Interviewer: What chemical problem does this site pose?

Designer: The target is a bacterial methylated-DNA--protein-cysteine methyltransferase, a repair enzyme that moves alkyl groups from damaged DNA onto its own cysteine. The surface in question is mostly greasy and shallow: leucines and alanines on helices, with few large side chains to grip. Acidic residues sit at its edge, and nearby loops expose polar backbone. A binder has to cover the greasy part snugly while satisfying the charges and polar groups around it.

Interviewer: Then here are the two chains, each numbered sequentially from its first residue. The binder is a nanobody.

Target sequence: MNSDWLAICATVEAIPRGRVASYGQVAELAGLPGRARLVGRVLSHLPPGSEVPWQRVVNARGEISLPDDAGARQRRLLEREGVSFSASGKIDMRRFGVLA

Starting binder sequence: EVQLLESGGGLVQAGDSLRLSCAASGRTKGILVFGWFRQAPGKEREFVAAIFRKSDSTYYADSVKGRFTISRDNAKNTVYLQMNSLKPEDTAIYYCAAVGLDKGRGSSFRRAKFYWGQGTQVTVSS

A model of the two together, with the target as the first chain:
Amino acid sequence: MNSDWLAICATVEAIPRGRVASYGQVAELAGLPGRARLVGRVLSHLPPGSEVPWQRVVNARGEISLPDDAGARQRRLLEREGVSFSASGKIDMRRFGVLA
Amino acid sequence: EVQLLESGGGLVQAGDSLRLSCAASGRTKGILVFGWFRQAPGKEREFVAAIFRKSDSTYYADSVKGRFTISRDNAKNTVYLQMNSLKPEDTAIYYCAAVGLDKGRGSSFRRAKFYWGQGTQVTVSS
Repeated sequence: MNSDWLAICATVEAIPRGRVASYGQVAELAGLPGRARLVGRVLSHLPPGSEVPWQRVVNARGEISLPDDAGARQRRLLEREGVSFSASGKIDMRRFGVLA
Repeated sequence: EVQLLESGGGLVQAGDSLRLSCAASGRTKGILVFGWFRQAPGKEREFVAAIFRKSDSTYYADSVKGRFTISRDNAKNTVYLQMNSLKPEDTAIYYCAAVGLDKGRGSSFRRAKFYWGQGTQVTVSS
């Protein structure tokens, strides 16, 4: 763990309930432009019991990237926050995106 | 702007305890995370511990888990690092850090900014 993971986690924690950001947006807001893959790695290695709201991070197309049970869990958490998905499984990033 | 001021460093013997304090002042409302880093001579600055303001969730480097405890005082904007069972390998300058979202002038988005204290020396003799 280093200062980059702390900046990423702080940025993700700042995403309001009911809003989402893409991995690239999180990277840019954390002062790490172009480091979207680092964001993914940090969020996938959060310690057990972490309260960082990792569920609020999706890909640039508004899609959940996580497979199977992890993806289903992310969707359930977001739906509980009031985020809606289209029939194709996409989130309307104009409506639910954090940069407004 | 946020200013961070560490205190509590010193010379101790292996096995001793020491408590560091970090007082935050200025525009502290935007702070999301407080942390401690350390830098030993000839080494890179490394993460020690962090505490998230909203959740009070804590995180520790593996090398200090079970020995160090980060905490905060809500009333004073002060963060502490309780260091127990100190080892010579813990010898370093310890830096308080804070992360907040900063609004750039002429910008519609906020981005993370690190604030650093001046550092306090901890020396652990064998």

Designer: One caution: the structures here are computed, and every gain or loss in binding is a prediction, not a measurement. The starting design is the first running best.

Interviewer: Would F52I/F114M help or hurt the interaction with the target?

Designer: Hurt, and by a large margin, according to the prediction. In the running best, F52 in CDR2 lies against the target's L6, C9 and E13, while F114 in CDR3 covers S3, L6 and A7. The double mutant has no reliable modelled interface to compare. Both changes give up an aromatic ring at a greasy contact, which may be the cost, but the pair can't be separated here. The starting design stays.

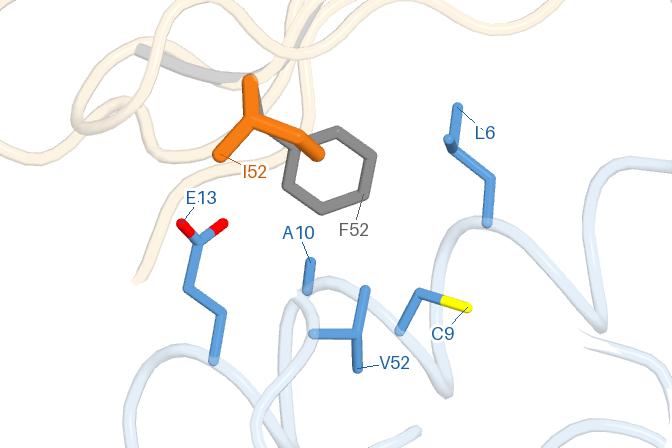
Close-up of F52I laid onto the earlier design's pose, with the old side chain gray, the new one orange, and the target's L6, C9, A10, E13 and V52 blue. Only one of the repeated predictions is pictured each time, with dashes for its possible hydrogen bonds; the discussion ignores those that don't recur across predictions.

Interviewer: If you tried F52L/S55A/S57A/Y59Q in the binder, what outcome for binding would you anticipate?

Designer: A steep predicted decline. All four positions are in CDR2. Y59 starts out packed on the target's W5 and P47 with a hydrogen bond to S50; S55 and S57 only graze the acidic residues E13 and E51. The model doesn't settle on a trustworthy placement for the mutant. Replacing Y59 with glutamine removes an aromatic ring that faces W5, a plausible loss, though any of the four could be responsible. The running best is unchanged.

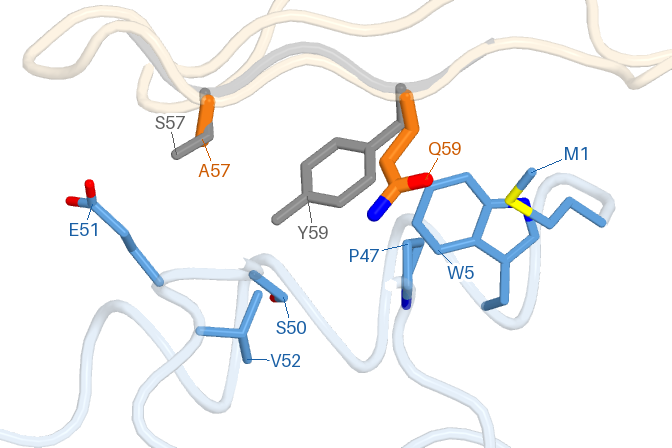
Close-up of Y59Q and S57A laid onto the earlier design's pose, with the target's M1, W5, P47, S50, E51 and V52.

Interviewer: Does F52Y/K54R/Y59E/F114L leave the binding affinity of the binder intact?

Designer: No, predicted affinity drops sharply. F52, Y59 and F114 begin with the contacts already described, and K54 in CDR2 makes only slight contact with the target's E13. No dependable new contacts can be read from the model. Y59E puts a negative charge where an aromatic ring met W5 and P47, which probably doesn't suit that surface, but four mutations came together and none can be singled out. The candidate is dropped.

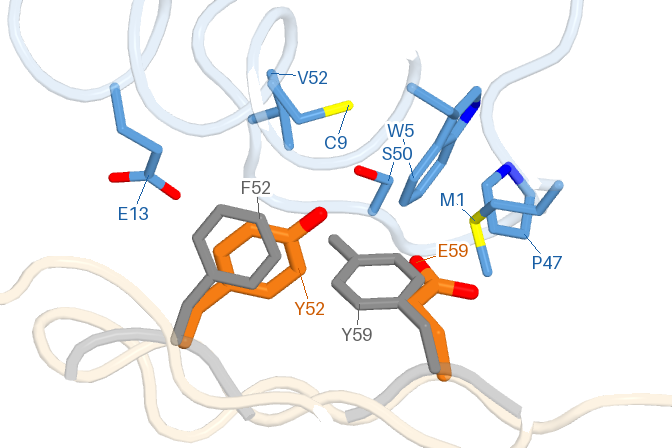
Close-up of Y59E and F52Y, with the target's M1, W5, C9, E13, P47, S50 and V52.

Interviewer: Would F114V help or hurt the interaction with the target?

Designer: Neither, really; the prediction is about level. F114 covers S3, L6 and A7, while V114 only brushes A7. Elsewhere, the binder's V99 gains packing on A7 and F52 loses its contact with L6. Valine is smaller but still greasy, so V99 may be making up part of the lost cover. With no predicted gain, the starting design remains the running best.

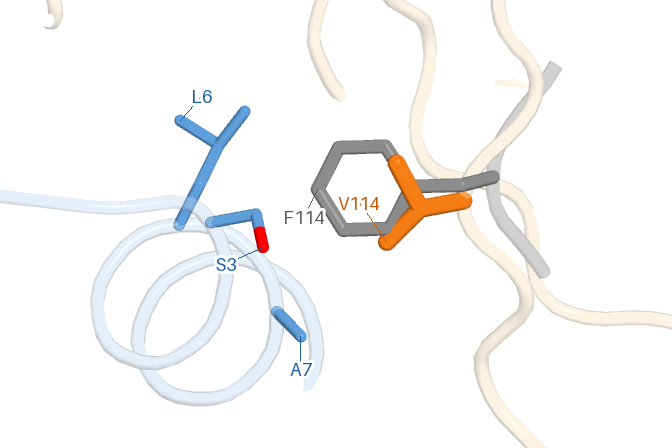
Close-up of F114V, with the target's S3, L6 and A7.

Interviewer: If you tried F52M/V99A/F109G/R111I in the binder, what outcome for binding would you anticipate?

Designer: A large decline, as predicted. Beyond F52, this touches three CDR3 residues: V99 on the target's L6 and A10, F109 on L29 and L99, and R111 on L29. The modelled complex is too uncertain to show what replaces them. V99A and F109G both strip away greasy side chain, a likely cost, though the blame can't be divided. The running best holds.

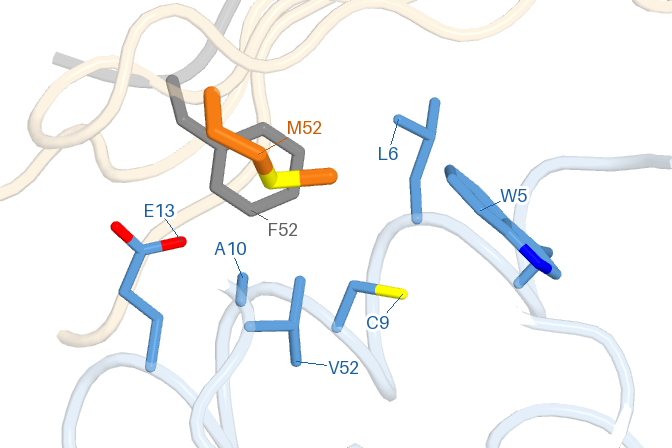
Close-up of F52M, with the target's W5, L6, C9, A10, E13 and V52.

Interviewer: Does F52Y/F114T leave the binding affinity of the binder intact?

Designer: No, affinity is predicted to fall a long way. Both rings start on the greasy patch, F52 by L6 and C9, F114 by L6 and A7. Their replacements have no confidently modelled contacts. Each mutation adds a hydroxyl group where the neighbours are largely apolar, which may be unfavorable, but the two aren't tested apart. The running best is kept.

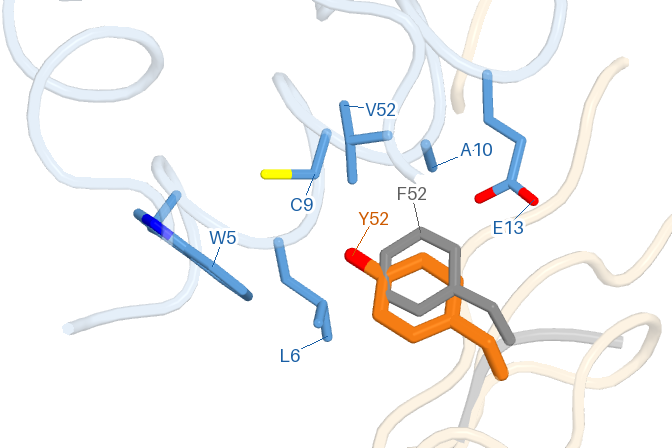
Close-up of F52Y, with the target's W5, L6, C9, A10, E13 and V52.

Interviewer: Would F52T help or hurt the interaction with the target?

Designer: Hurt, with a large predicted loss, and this time position 52 is the only change. F52 lies on L6, C9 and E13; for T52 the model offers no firm interface. Threonine is smaller and more polar, so it probably can't replace the greasy cover the ring supplies. The starting design carries on.

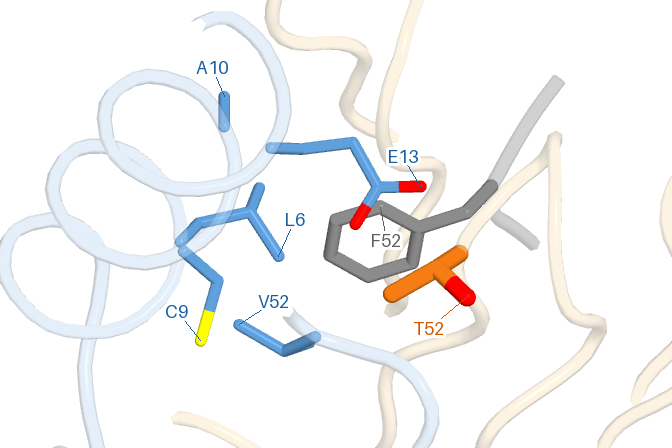
Close-up of F52T, with the target's L6, C9, A10, E13 and V52.

Interviewer: If you tried L32Y/F52G/K54F/F114L in the binder, what outcome for binding would you anticipate?

Designer: A marked decline in the prediction. L32 in CDR1 packs on the target's A10, next to the patch held by F52; K54 is near E13, and F114 covers S3, L6 and A7. No arrangement of the mutant is modelled with confidence. F52G leaves no side chain at all at that contact, a reasonable suspect, but the other three changes cloud the matter. The running best is unaffected.

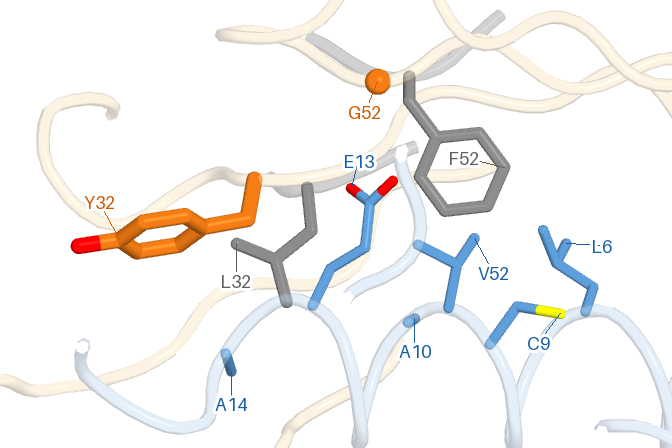
Close-up of F52G and L32Y, with the target's L6, C9, A10, E13, A14 and V52.

Interviewer: Does F52S leave the binding affinity of the binder intact?

Designer: No, predicted affinity drops heavily. This is another single mutation. The ring on L6, C9 and E13 gives way to a small polar side chain, and the model yields no clear replacement contacts. As with threonine, the likely problem is lost greasy surface. The candidate isn't carried forward.

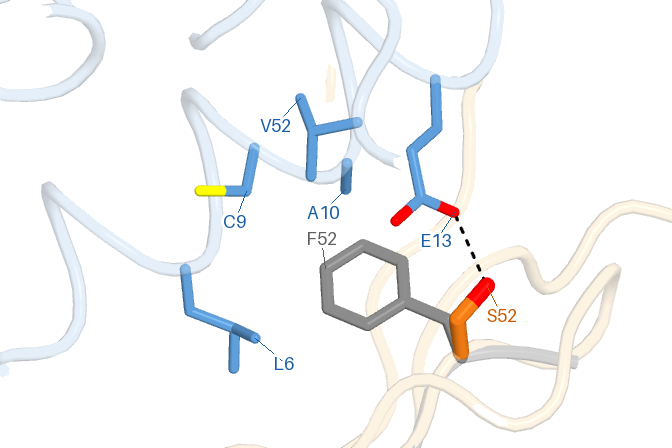
Close-up of F52S, with the target's L6, C9, A10, E13 and V52.

Interviewer: Would V33G/S55K help or hurt the interaction with the target?

Designer: Hurt, by a wide predicted margin. V33 in CDR1 packs on L6 and A10, and S55 sits lightly between E13 and E51. A lysine near two acids looks attractive on charge alone, yet the pair has no well-defined modelled pose. V33G removes a greasy side chain, which may outweigh any benefit from K55, but the two aren't separated. The running best stands.

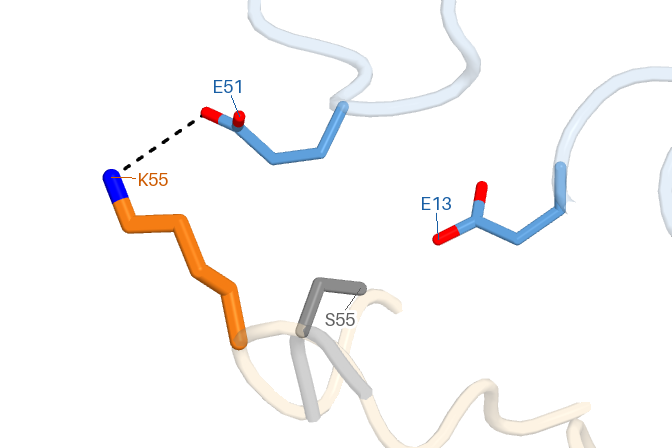
Close-up of S55K, with the target's E13 and E51.

Interviewer: If you tried F114M in the binder, what outcome for binding would you anticipate?

Designer: An improvement, by prediction. F114 packs on S3, L6 and A7; M114 keeps only S3. In return, the binder's V99 gains packing on A7 and W116 gains packing on S3. Methionine is flexible and still greasy, so it may let its neighbours settle closer. F114M is carried forward in the new running best.

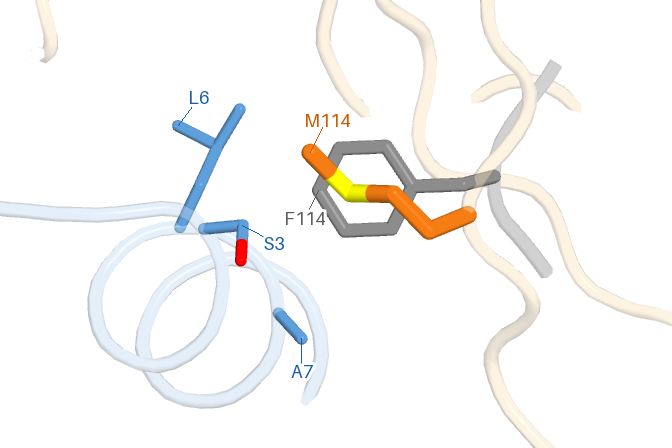
Close-up of F114M, with the target's S3, L6 and A7.

Interviewer: Does L32M/F52E/K54R/S55N leave the binding affinity of the binder intact?

Designer: No, affinity is predicted to drop steeply. In this running best, L32 packs on A10, F52 on C9 and E13, K54 grazes E13, and S55 hydrogen-bonds to E13. The mutant's interface can't be modelled reliably. F52E brings a negative charge beside the target's own E13, so repulsion is a fair suspicion, with three other changes in play. The F114M design stays in front.

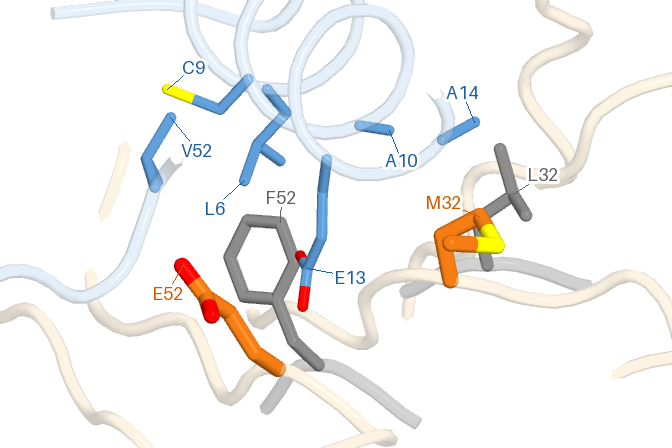
Close-up of F52E and L32M, with the target's L6, C9, A10, E13, A14 and V52.

Interviewer: Would L101V/F109L help or hurt the interaction with the target?

Designer: Help, the prediction says. Both residues are in CDR3. L101 has no lasting contact beforehand, whereas V101 packs on A14. F109 touches only L99, whereas L109 reaches A14, I15 and L29. Around them, L32 shifts from A10 to E13 and A14, and F52 gains V52. These compact greasy side chains may fit the apolar surface better, though the credit is shared. Both mutations join the running best.

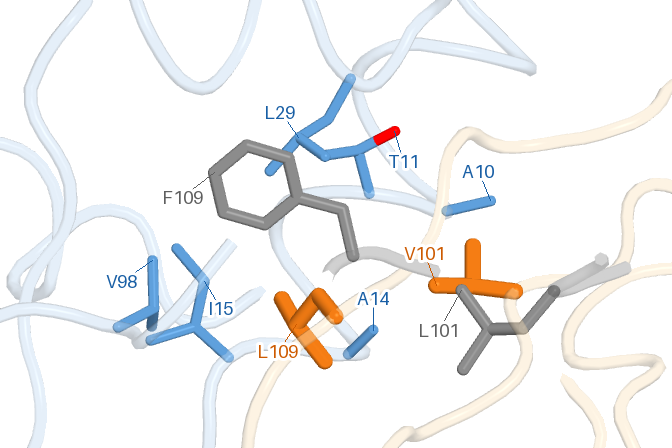
Close-up of F109L and L101V, the old binder laid onto the new pose, with the target's A10, T11, A14, I15, L29 and V98.

Interviewer: If you tried L109A in the binder, what outcome for binding would you anticipate?

Designer: A decline, in the prediction. L109 packs on A14, I15 and L29, and A109 keeps none of that. Some contacts do appear elsewhere: L32 and F52 both reach A10, and S55 hydrogen-bonds to E13. But L32 leaves E13, F52 leaves V52, and S55 leaves E51. Alanine is probably too short to hold this greasy contact. L109 stays in the running best.

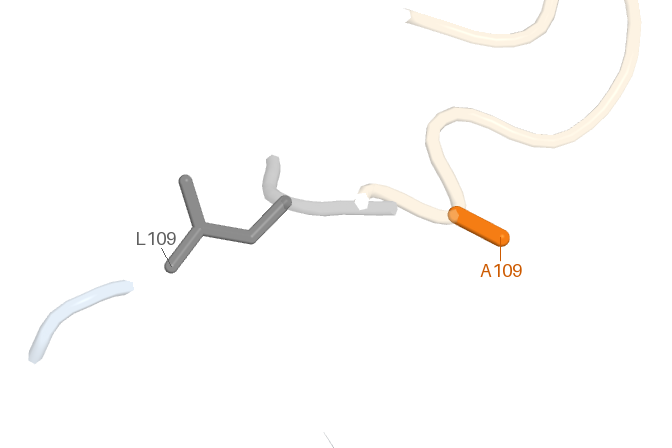
Close-up of L109A, the old binder laid onto the new pose, with no target residue close enough to be drawn.

Interviewer: Does S108Y leave the binding affinity of the binder intact?

Designer: No, predicted affinity drops. S108 in CDR3 packs on the target's L99, and its side chain hydrogen-bonds to that residue's backbone. Y108 keeps the packing but loses the hydrogen bond. The larger aromatic side chain apparently doesn't repay that loss. Serine remains in the running best.

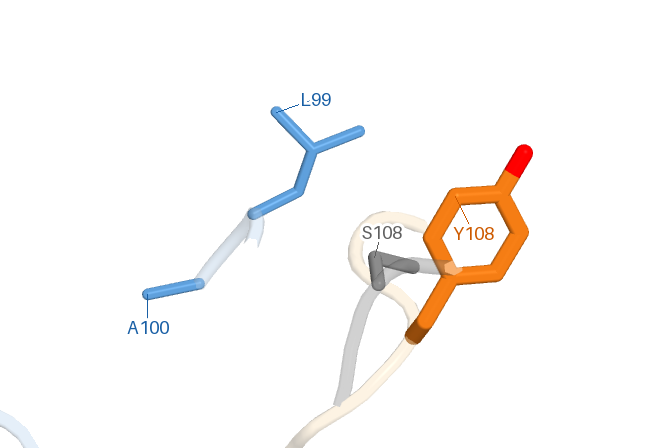
Close-up of S108Y, with the target's L99 and A100.

Interviewer: Would L32K/V33W/G35F/K54Y help or hurt the interaction with the target?

Designer: Hurt, and severely, in the prediction. L32 packs on E13 and A14, V33 on L6, while G35 and K54 barely meet L6 and E13. The model can't place this mutant convincingly. Putting large rings at 33 and 35 may crowd a close-fitting part of CDR1, but that is a guess about a four-way change. The running best is retained.

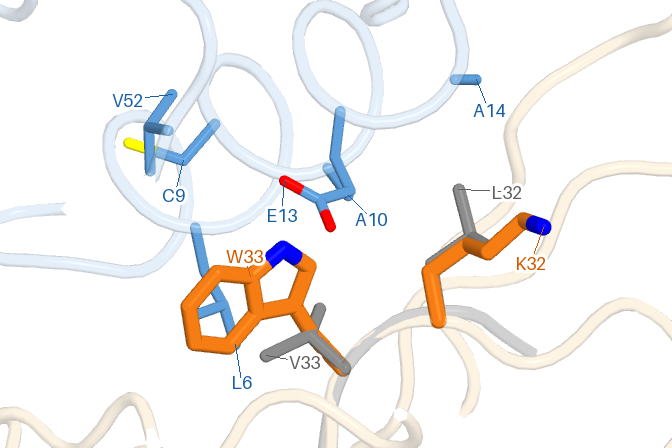
Close-up of V33W and L32K laid onto the earlier design's pose, with the target's L6, C9, A10, E13, A14 and V52.

Interviewer: If you tried S57E in the binder, what outcome for binding would you anticipate?

Designer: An improvement, by prediction. S57 in CDR2 scarcely meets E51. E57 packs on S50 and hydrogen-bonds to it, and its side chain also hydrogen-bonds to the backbone of E51. The binder's Y59 loses its packing on S50. Glutamate's longer polar side chain probably reaches loop groups that serine can't. S57E enters the running best.

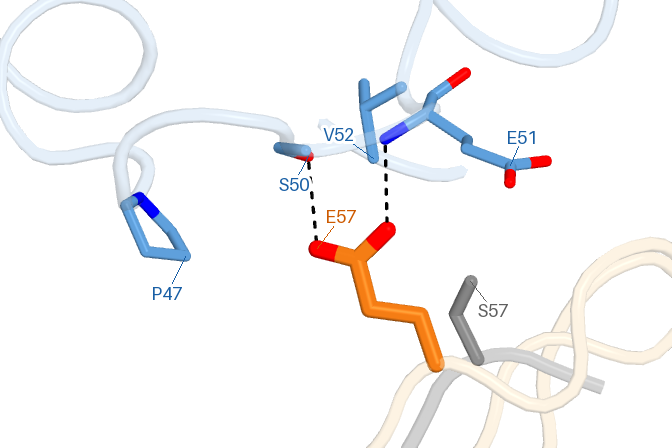
Close-up of S57E, with the target's P47, S50, E51 and V52.

Interviewer: Does L32K/F52I/K54R/S107G leave the binding affinity of the binder intact?

Designer: No, affinity is predicted to increase. K32 keeps L32's contacts with A10, E13 and A14. I52 packs on E13 and V52, where F52 had C9 and V52. R54 forms a salt bridge with E13, and its side chain hydrogen-bonds to the backbone of E51. V33 gains C9, F47 gains L6 and V101 gains A10. On the other side of the ledger, S107 gives up packing and a hydrogen bond with R19, and Y59 loses its hydrogen bond to S50. The opposite charges of R54 and E13 offer a plausible reason, but the gain belongs to the group. All four mutations are carried forward.

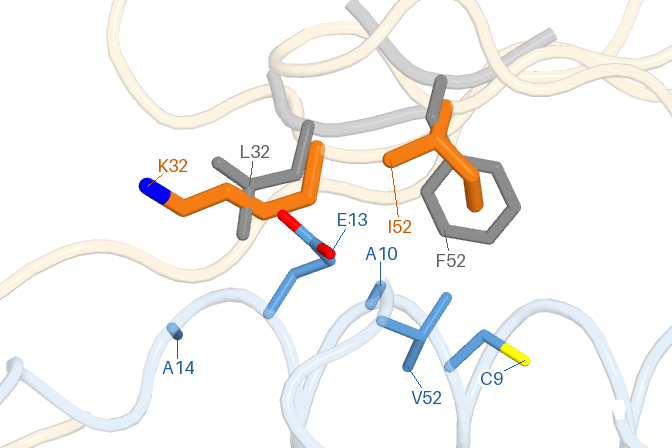
Close-up of L32K and F52I, with the target's C9, A10, E13, A14 and V52.

Interviewer: Where does that leave the design?

Designer: This last running best is the overall best, predicted to bind far better than the start. It carries L32K, F52I, K54R, S57E, L101V, S107G, F109L and F114M.

Final binder sequence: EVQLLESGGGLVQAGDSLRLSCAASGRTKGIKVFGWFRQAPGKEREFVAAIIRRSDETYYADSVKGRFTISRDNAKNTVYLQMNSLKPEDTAIYYCAAVGVDKGRGGSLRRAKMYWGQGTQVTVSS

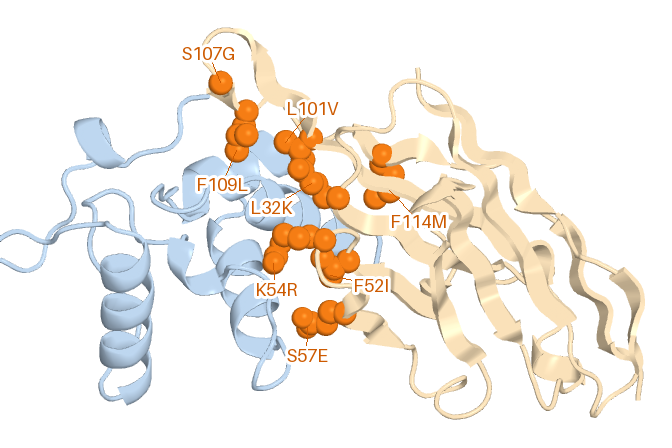
The whole final complex, target pale blue and binder pale orange, with the side chains that differ from the start shown as orange spheres.

Interviewer: So what does this target want from a binder?

Designer: The predictions favor greasy, well-fitted side chains over the helical patch. V33 and V99 cover L6 and A10, and the only trials that replaced them, always alongside other changes, fared badly. At 109, leucine is favored and alanine is too small. At 114, methionine beats phenylalanine, while valine merely matches it. Valine at 101 looks useful, but it arrived with F109L.

Position 52 needs more care. Small polar threonine and serine each fail alone, so apolar bulk seems necessary. Isoleucine fails in one pairing and succeeds later in a group, so its value may depend on its surroundings.

At the rim, the predictions favor matching polar groups and charge. E57 suits S50 and the backbone of E51, and R54 suits the acidic E13, though arginine's benefit was never isolated and it also appears in failed groups. K32 is likewise acceptable in one group and part of a failure in another. Keep S108, whose small side chain does better than tyrosine beside L99, and keep Y59 against W5 and P47, since glutamine and glutamate there appear only in failed groups.

What to avoid, then, is trimming the greasy contacts, placing small polar residues at 52, or adding bulk at 108. Be wary, too, of an acid at 52 beside E13 and of large rings at 33 and 35, although those warnings rest on combined changes.